Designing an antibody Fv against an EthD domain-containing protein

This site on an EthD domain-containing protein from Hyphomicrobiales poses a mixed chemical problem. Its largely helical surface interleaves alanine, leucine and phenylalanine with polar and charged residues, so a binder must cover nonpolar patches while accommodating groups that are costly to take out of water. All structures and binding effects described here are computed predictions, and none is an experimental observation.

Target: MARMVVIYPTPENVEAFDRHYFEIHVPLAKKIPGLRKYEVSDGPIATPVGPSSIHRIGTLHFDDLAAIKKAFASPEGQAAAADRRLFAPDDSGVQMFLFDDRDV

Starting Fv: VH: QVQLVQSGAEVKKPGASVKVSCKASGYNIGSSAVNWVRQAPGQGLEWMGWIVALFGNTDYAQKVQGRVTMTADTSTSTAYMDLRSLRSDDTAVYYCARLPLPALDIEQHVWGQGTTVTVSS VL: DIVMTQTPLSLSVTPGQPASISCKSSQSLENIFIIGALYWYLQKPGQPPQLLIYEVSNRFSGVPDRFSGSGSGTDFTLKISRVEAEDVGIYYCMQTFSLPFTFGQGTKVEIK

This is the structural model for those sequences.
Amino acid sequence: MARMVVIYPTPENVEAFDRHYFEIHVPLAKKIPGLRKYEVSDGPIATPVGPSSIHRIGTLHFDDLAAIKKAFASPEGQAAAADRRLFAPDDSGVQMFLFDDRDV
Amino acid sequence: QVQLVQSGAEVKKPGASVKVSCKASGYNIGSSAVNWVRQAPGQGLEWMGWIVALFGNTDYAQKVQGRVTMTADTSTSTAYMDLRSLRSDDTAVYYCARLPLPALDIEQHVWGQGTTVTVSS
Amino acid sequence: DIVMTQTPLSLSVTPGQPASISCKSSQSLENIFIIGALYWYLQKPGQPPQLLIYEVSNRFSGVPDRFSGSGSGTDFTLKISRVEAEDVGIYYCMQTFSLPFTFGQGTKVEIK
């Protein structure tokens, strides 16, 4: 199994971000081929050392890293990636991590 | 038909500021980015920055960082570029544009007609 | 910042002959999430830039089939199979792979 984790810092306009994210972005992302599961954080994100500057964490599950690459080469993956560049552009502080996982 | 219509030509002295408007017709700018690109006489195209109107996200080219403010009013479907502390090398034609990103609908690509800003003493 | 380098900067062409313009980027214009972030524009005197080619190789609506684009990674090419008088102007490549978006220096095409 593999995952892509997307970490969104708190935006200037939380209401506009959340409306767009759930009404536009999530539906686009659900069309991505090979997507097994899509999870998002619900409510405030806590840390052991104080308040978080993070607003939303999304986790997308795929079979492996090759499946992620194939998914984002597709029209549906490209559309989701393009939408993200508008509501959370690269200089917004958004972080994205792609990795294989295993049970331990 | 999608169009971007810009405000008229401006003549300014060094040290002044200019505010160029860019009104969208045939669509609302709320869900899109408005880019600003300028061209000095006889020179190439220079990207100045953008604003994603719905979210207020901006990014500015380093050369104009600190002197430019880009804003948008989604209720009037109008974007603005405010350039301060004008210098003679700010003399240019200023374009607003909806520049393409990969996988976005290319039919919404459009440029404004351009606004000439002349900075002279 | 991604530097876009065009060659040649000026091109004088006999009508009906082919033309070729190179655009090289200082880094790859593609990764796992972004493919095809290279565009070609024509700017005629006194006009805003007009889109010719989007996403490396696709002709924009109304663009004649004598225009074609190709390339990948850092190397991109615009070809005009037979240059006509209406093709005179300045050609720019542009990348939208990363902010700031950047243009090539421009290639002036003239009829000799």

HC and LC mark the binder's heavy and light chains, numbered sequentially along each chain rather than by an antibody scheme. Residues without a chain label belong to the target.

In the starting model, HC F55 lies against A16, H20, L86 and F87, while LC F33 nestles among M4, F72, M96 and L98. CDR-H3 runs along the helical stretch from Q78 to L86, and the CDR-L3 backbone hydrogen-bonds to R85. Each trial makes one substitution in the reference, meaning the best design so far.

Trial 1, HC S31D in CDR-H1, is predicted to weaken binding. The serine only grazes L86, and with aspartate the complex cannot be placed reliably. A charge near that leucine may be costly, but so faint a contact explains little.

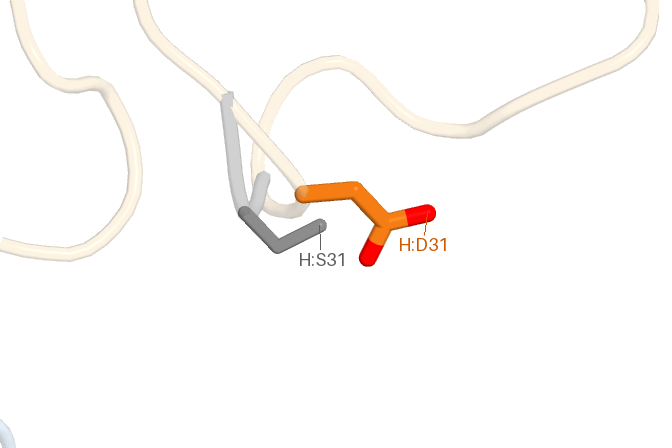
HC S31D, with the old side chain gray and the new one orange; target residues, blue in the close-ups, are too distant to be drawn here. Each close-up shows one of several predicted models, with close polar atoms joined by dashes; some don't hold up in repeat predictions, and the text doesn't count them.

Trial 2, LC F101L in CDR-L3, is disfavored by the calculation. The phenylalanine makes marginal contact with R85, and the leucine variant yields no dependable binding geometry. The ring may help support the loop whose backbone holds that arginine.

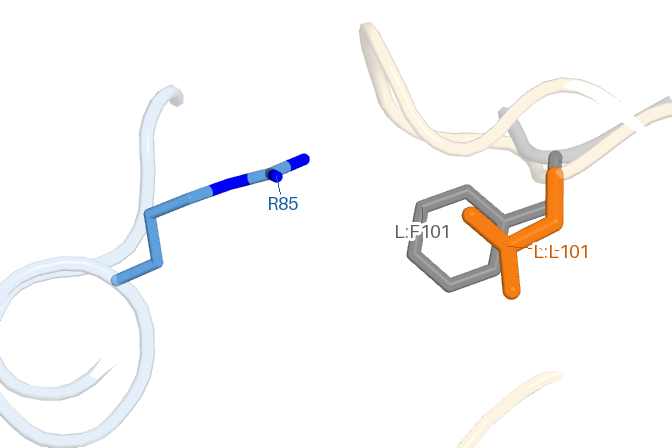
LC F101L beside target R85.

Trial 3 makes HC P102S in CDR-H3, which is predicted to strengthen binding and becomes the reference. Proline brushes Q78, A82 and R85, whereas serine brushes Q78, A79 and A82. Nearby, HC L104 moves from A82 to A79 and HC A103 leaves Q78, while HC D59 stops pressing against D91. Removing proline's backbone constraint plausibly lets the loop settle better along the helix.

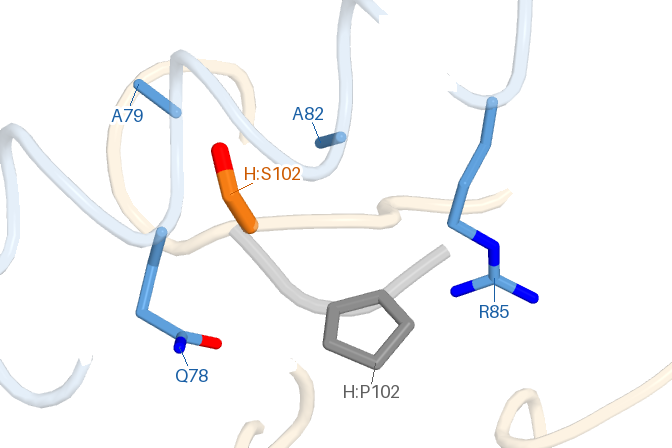
HC P102S with target Q78, A79, A82 and R85.

In trial 4, HC G56I in CDR-H2 is predicted to be tolerated, without a gain, and is not kept. Neither residue holds a lasting contact with the target, so the added hydrocarbon apparently has nothing to contribute in this model.

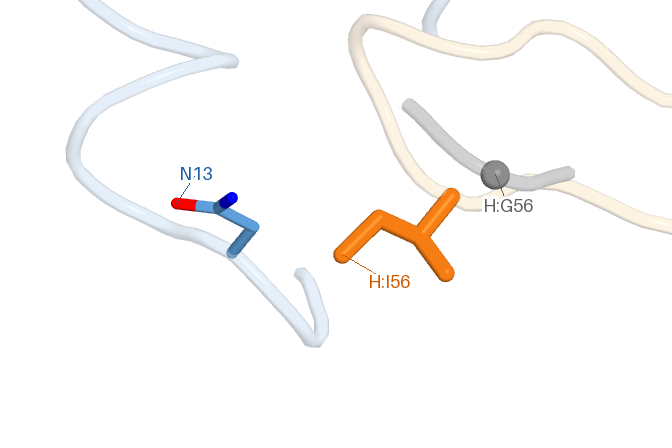
HC G56I near target N13.

For trial 5, LC I34H in CDR-L1, the prediction is weaker binding. Histidine rests against R85 just as isoleucine does, but the heavy chain's contacts rearrange. HC F55 trades L86 and F87 for R19, and HC N57 loses its hydrogen bond to the L86 backbone. New contacts from HC W50 to R85 and HC N57 to F87 seemingly do not compensate.

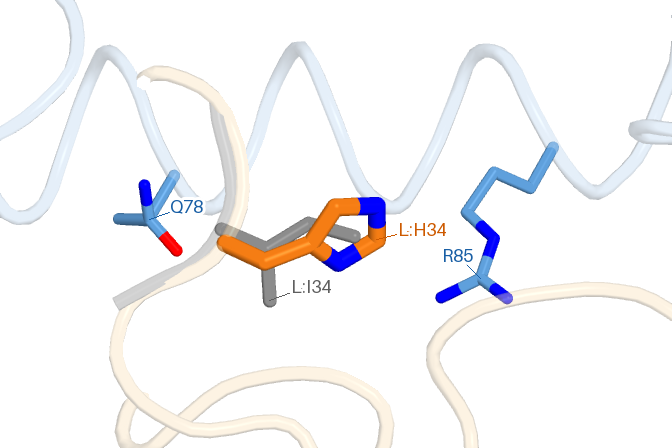
LC I34H with target Q78 and R85.

Trial 6, LC F101Q, is predicted to be damaging. Glutamine gives up the ring's light touch on R85, and LC I34 loses its packing there too. Since both an aliphatic and a polar replacement fare worse, aromatic bulk may be what organizes this region.

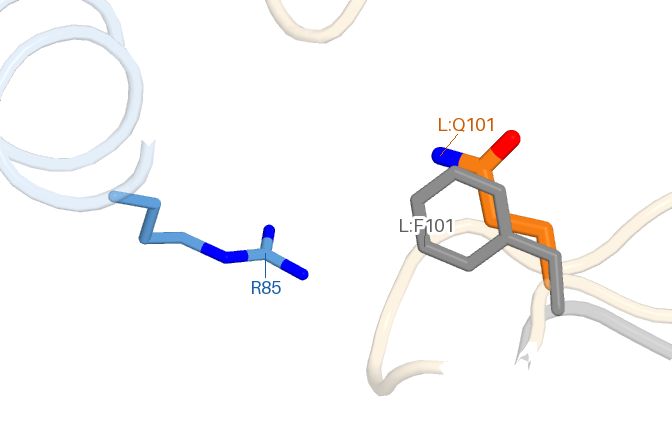
LC F101Q beside target R85.

The calculation disfavors trial 7, LC I34L. Isoleucine sits against R85, while leucine merely skims R85 and Q78. These side chains are isomers, which suggests that the position of the branch matters beyond hydrophobicity alone.

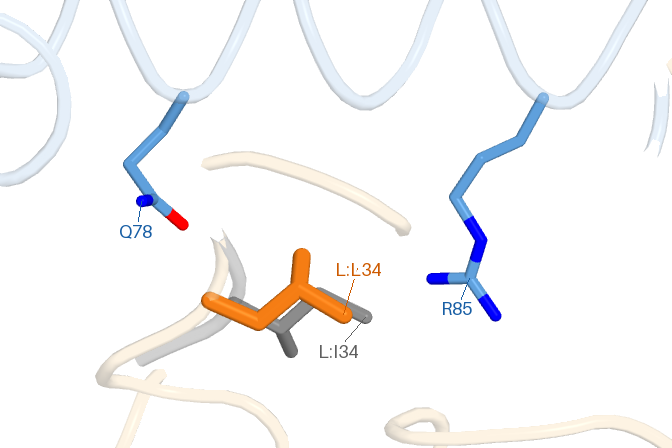
LC I34L with target Q78 and R85.

Trial 8, LC F97D in CDR-L3, is predicted to weaken binding greatly. LC F97 hydrogen-bonds to R85 through its backbone, and the variant has no trustworthy docked arrangement. Although aspartate could in principle pair with arginine, a backbone bond depends on loop shape, which the phenylalanine may help maintain.

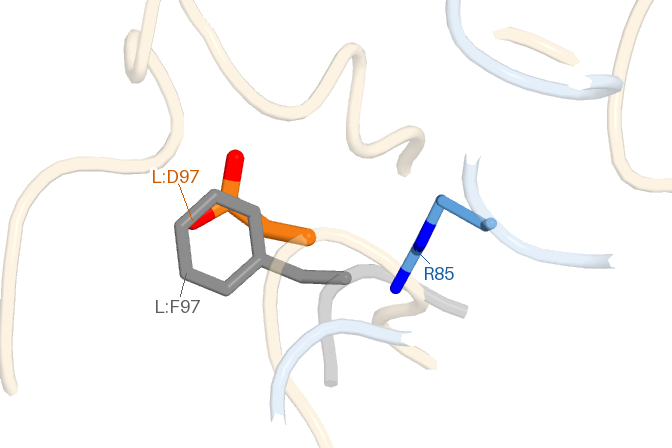
LC F97D beside target R85.

In trial 9, HC L101Y in CDR-H3 is predicted to be severely damaging. The leucine lightly touches A82, R85 and L86, while the tyrosine variant's placement is uncertain. A longer, rigid ring probably does not fit so close to the helix, since light contact need not mean spare room.

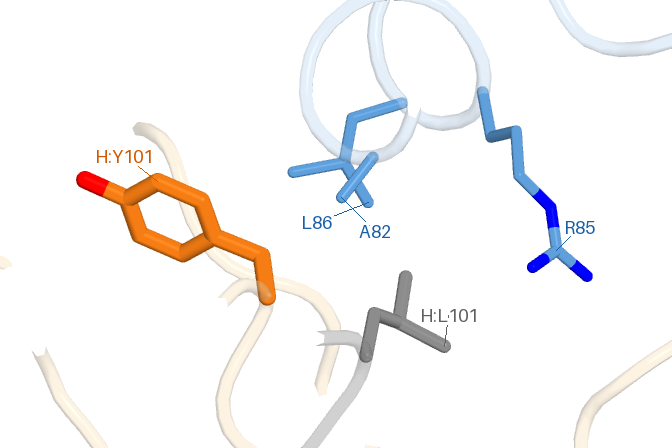
HC L101Y, laid onto the earlier design's pose, with target A82, R85 and L86.

Trial 10, HC L54D in CDR-H2, is favored by the calculation and carried forward. Leucine has no persistent target partner, whereas aspartate just reaches A16, and HC L101 now sits more firmly on A82. Replacing an unused hydrophobic group with a well-solvated one may suit this edge of the interface, though no salt bridge appears to account for the gain.

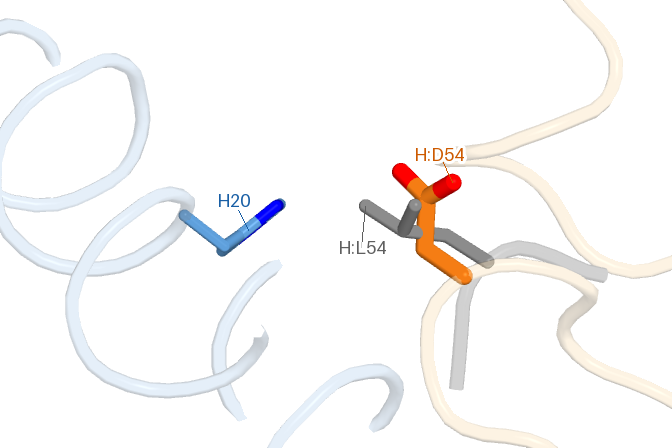
HC L54D near target H20.

Trial 11 applies HC G56I to this new reference and leaves predicted binding about the same, so glycine stays. Isoleucine now leans on E12, where glycine makes no contact, but HC L101 loses its packing on A82 and HC L104 loses P75. The gain and losses may cancel.

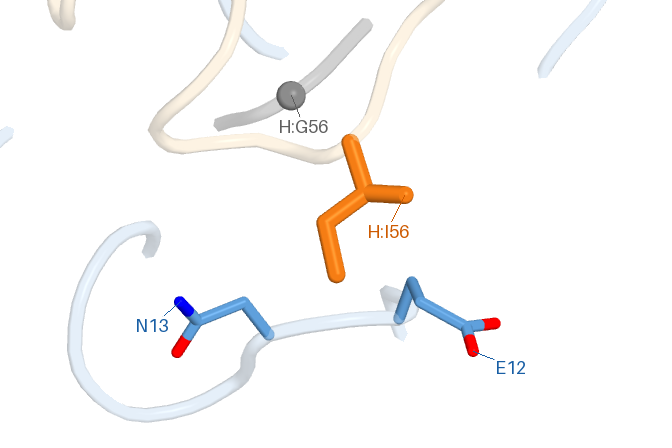
HC G56I with target E12 and N13.

Trial 12, LC I35N in CDR-L1, is predicted to be neutral and is not adopted. Isoleucine lies against A73 and Q78. Asparagine keeps the Q78 packing and hydrogen-bonds to the A73 backbone, while its own backbone bonds to Q78. Meanwhile LC I32 swaps L98 for K69, and LC I34 comes off R85. This looks like an even exchange of packing for polar bonds.

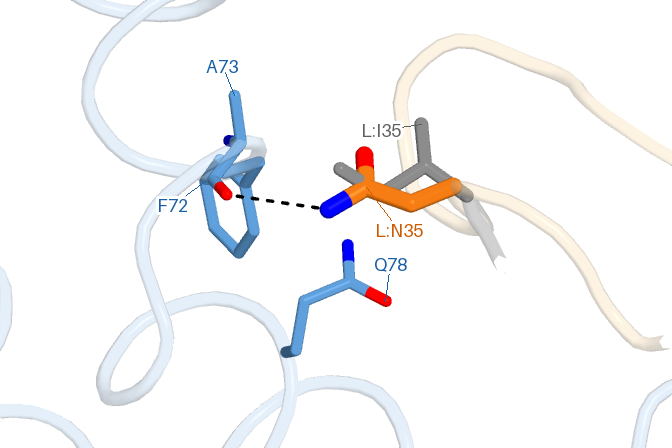
LC I35N with target F72, A73 and Q78.

Trial 13 introduces HC D59K in CDR-H2, which is predicted to be advantageous and joins the reference. The aspartate places a negative charge close to D91. Lysine makes only glancing contact with D91 in this model, so the benefit likely comes from turning repulsion into attraction, which does not require tight packing.

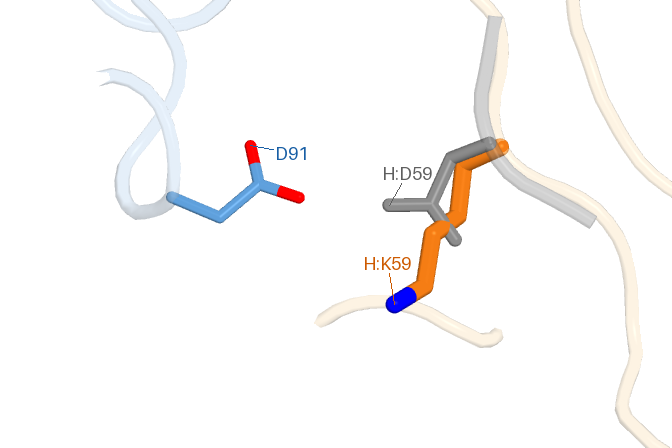
HC D59K beside target D91.

Trial 14, LC I34E, is disfavored by the calculation. Glutamate replaces isoleucine's packing on R85 with a salt bridge, and HC S102 gains contact with Q78, but HC L101 loses R85 and LC F33 loses L98. The ion pair may not repay desolvation and lost packing. Together with histidine and leucine, this points to isoleucine's particular shape as the useful feature.

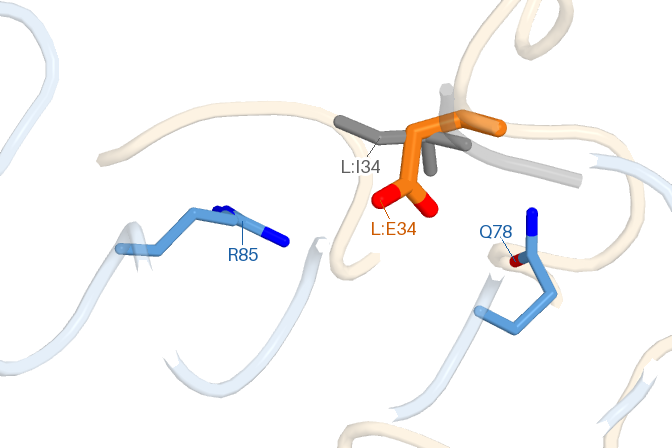
LC I34E with target Q78 and R85.

In trial 15, HC G56I is predicted to strengthen binding and is kept. Unlike glycine, isoleucine reaches E12, presumably using that side chain's methylene groups. HC N57 also gains a hydrogen bond to the R85 backbone, and HC L101 shifts from R85 to L86. The E12 contact brings no net gain in trial 11, whose background differs only in lacking HC D59K, so the lysine may help the loop make use of the isoleucine.

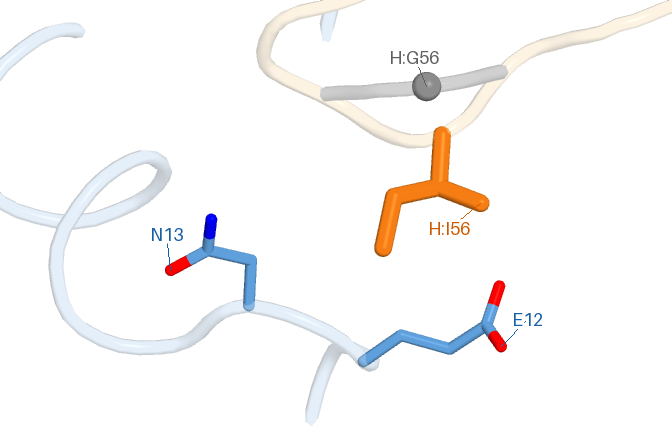
HC G56I with target E12 and N13.

Trial 16, HC K59S, is predicted to weaken binding, so lysine stays. In the current reference it forms a salt bridge with D91, whereas serine finds no stable partner. The HC N57 bond to the R85 backbone and the HC S102 contact with A79 also disappear. This suggests that lysine contributes more than the mere absence of an acid.

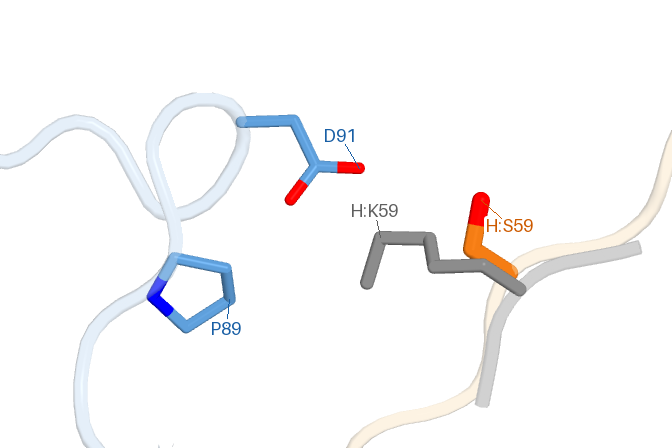
HC K59S with target P89 and D91.

The best design overall is that of trial 15, carrying HC L54D, G56I, D59K and P102S with an unchanged LC. It is strongly favored over the start by the calculation, and its interface is modelled with confidence.

Final Fv: VH: QVQLVQSGAEVKKPGASVKVSCKASGYNIGSSAVNWVRQAPGQGLEWMGWIVADFINTKYAQKVQGRVTMTADTSTSTAYMDLRSLRSDDTAVYYCARLPLSALDIEQHVWGQGTTVTVSS VL: DIVMTQTPLSLSVTPGQPASISCKSSQSLENIFIIGALYWYLQKPGQPPQLLIYEVSNRFSGVPDRFSGSGSGTDFTLKISRVEAEDVGIYYCMQTFSLPFTFGQGTKVEIK

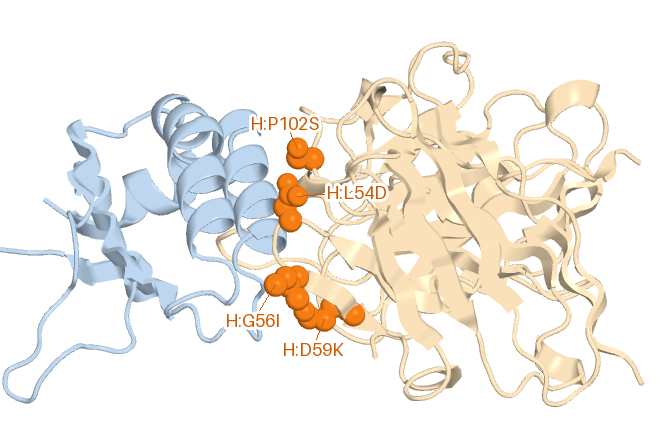
The whole final complex, with the target pale blue, the binder pale orange and the side chains that differ from the start as orange spheres.

For this target, the predictions favor a binder that covers both hydrophobic patches: LC F33 against M4, F72, M96 and L98, and HC W50, V52, F55 and L101 around L86. Hydrogen bonds run from HC N57 to the R85 and L86 backbone, from the LC T96 and F97 backbone to R85, and from the LC F33 and I35 backbone to Q78. Many of these roles rest on modelled contacts alone, untested by substitution.

The favored side chains are lysine at HC 59 facing D91, serine rather than proline at HC 102 beside A79, aspartate rather than leucine at HC 54 and, once the lysine is present, isoleucine at HC 56 against E12. The predictions also favor keeping isoleucine at LC 34 and phenylalanine at LC 97 and 101, while LC 35 accepts isoleucine or asparagine. They argue against tyrosine at HC 101, aspartate at HC 31 or 59, and acids at LC 34 or 97, however inviting the charge on R85 may look.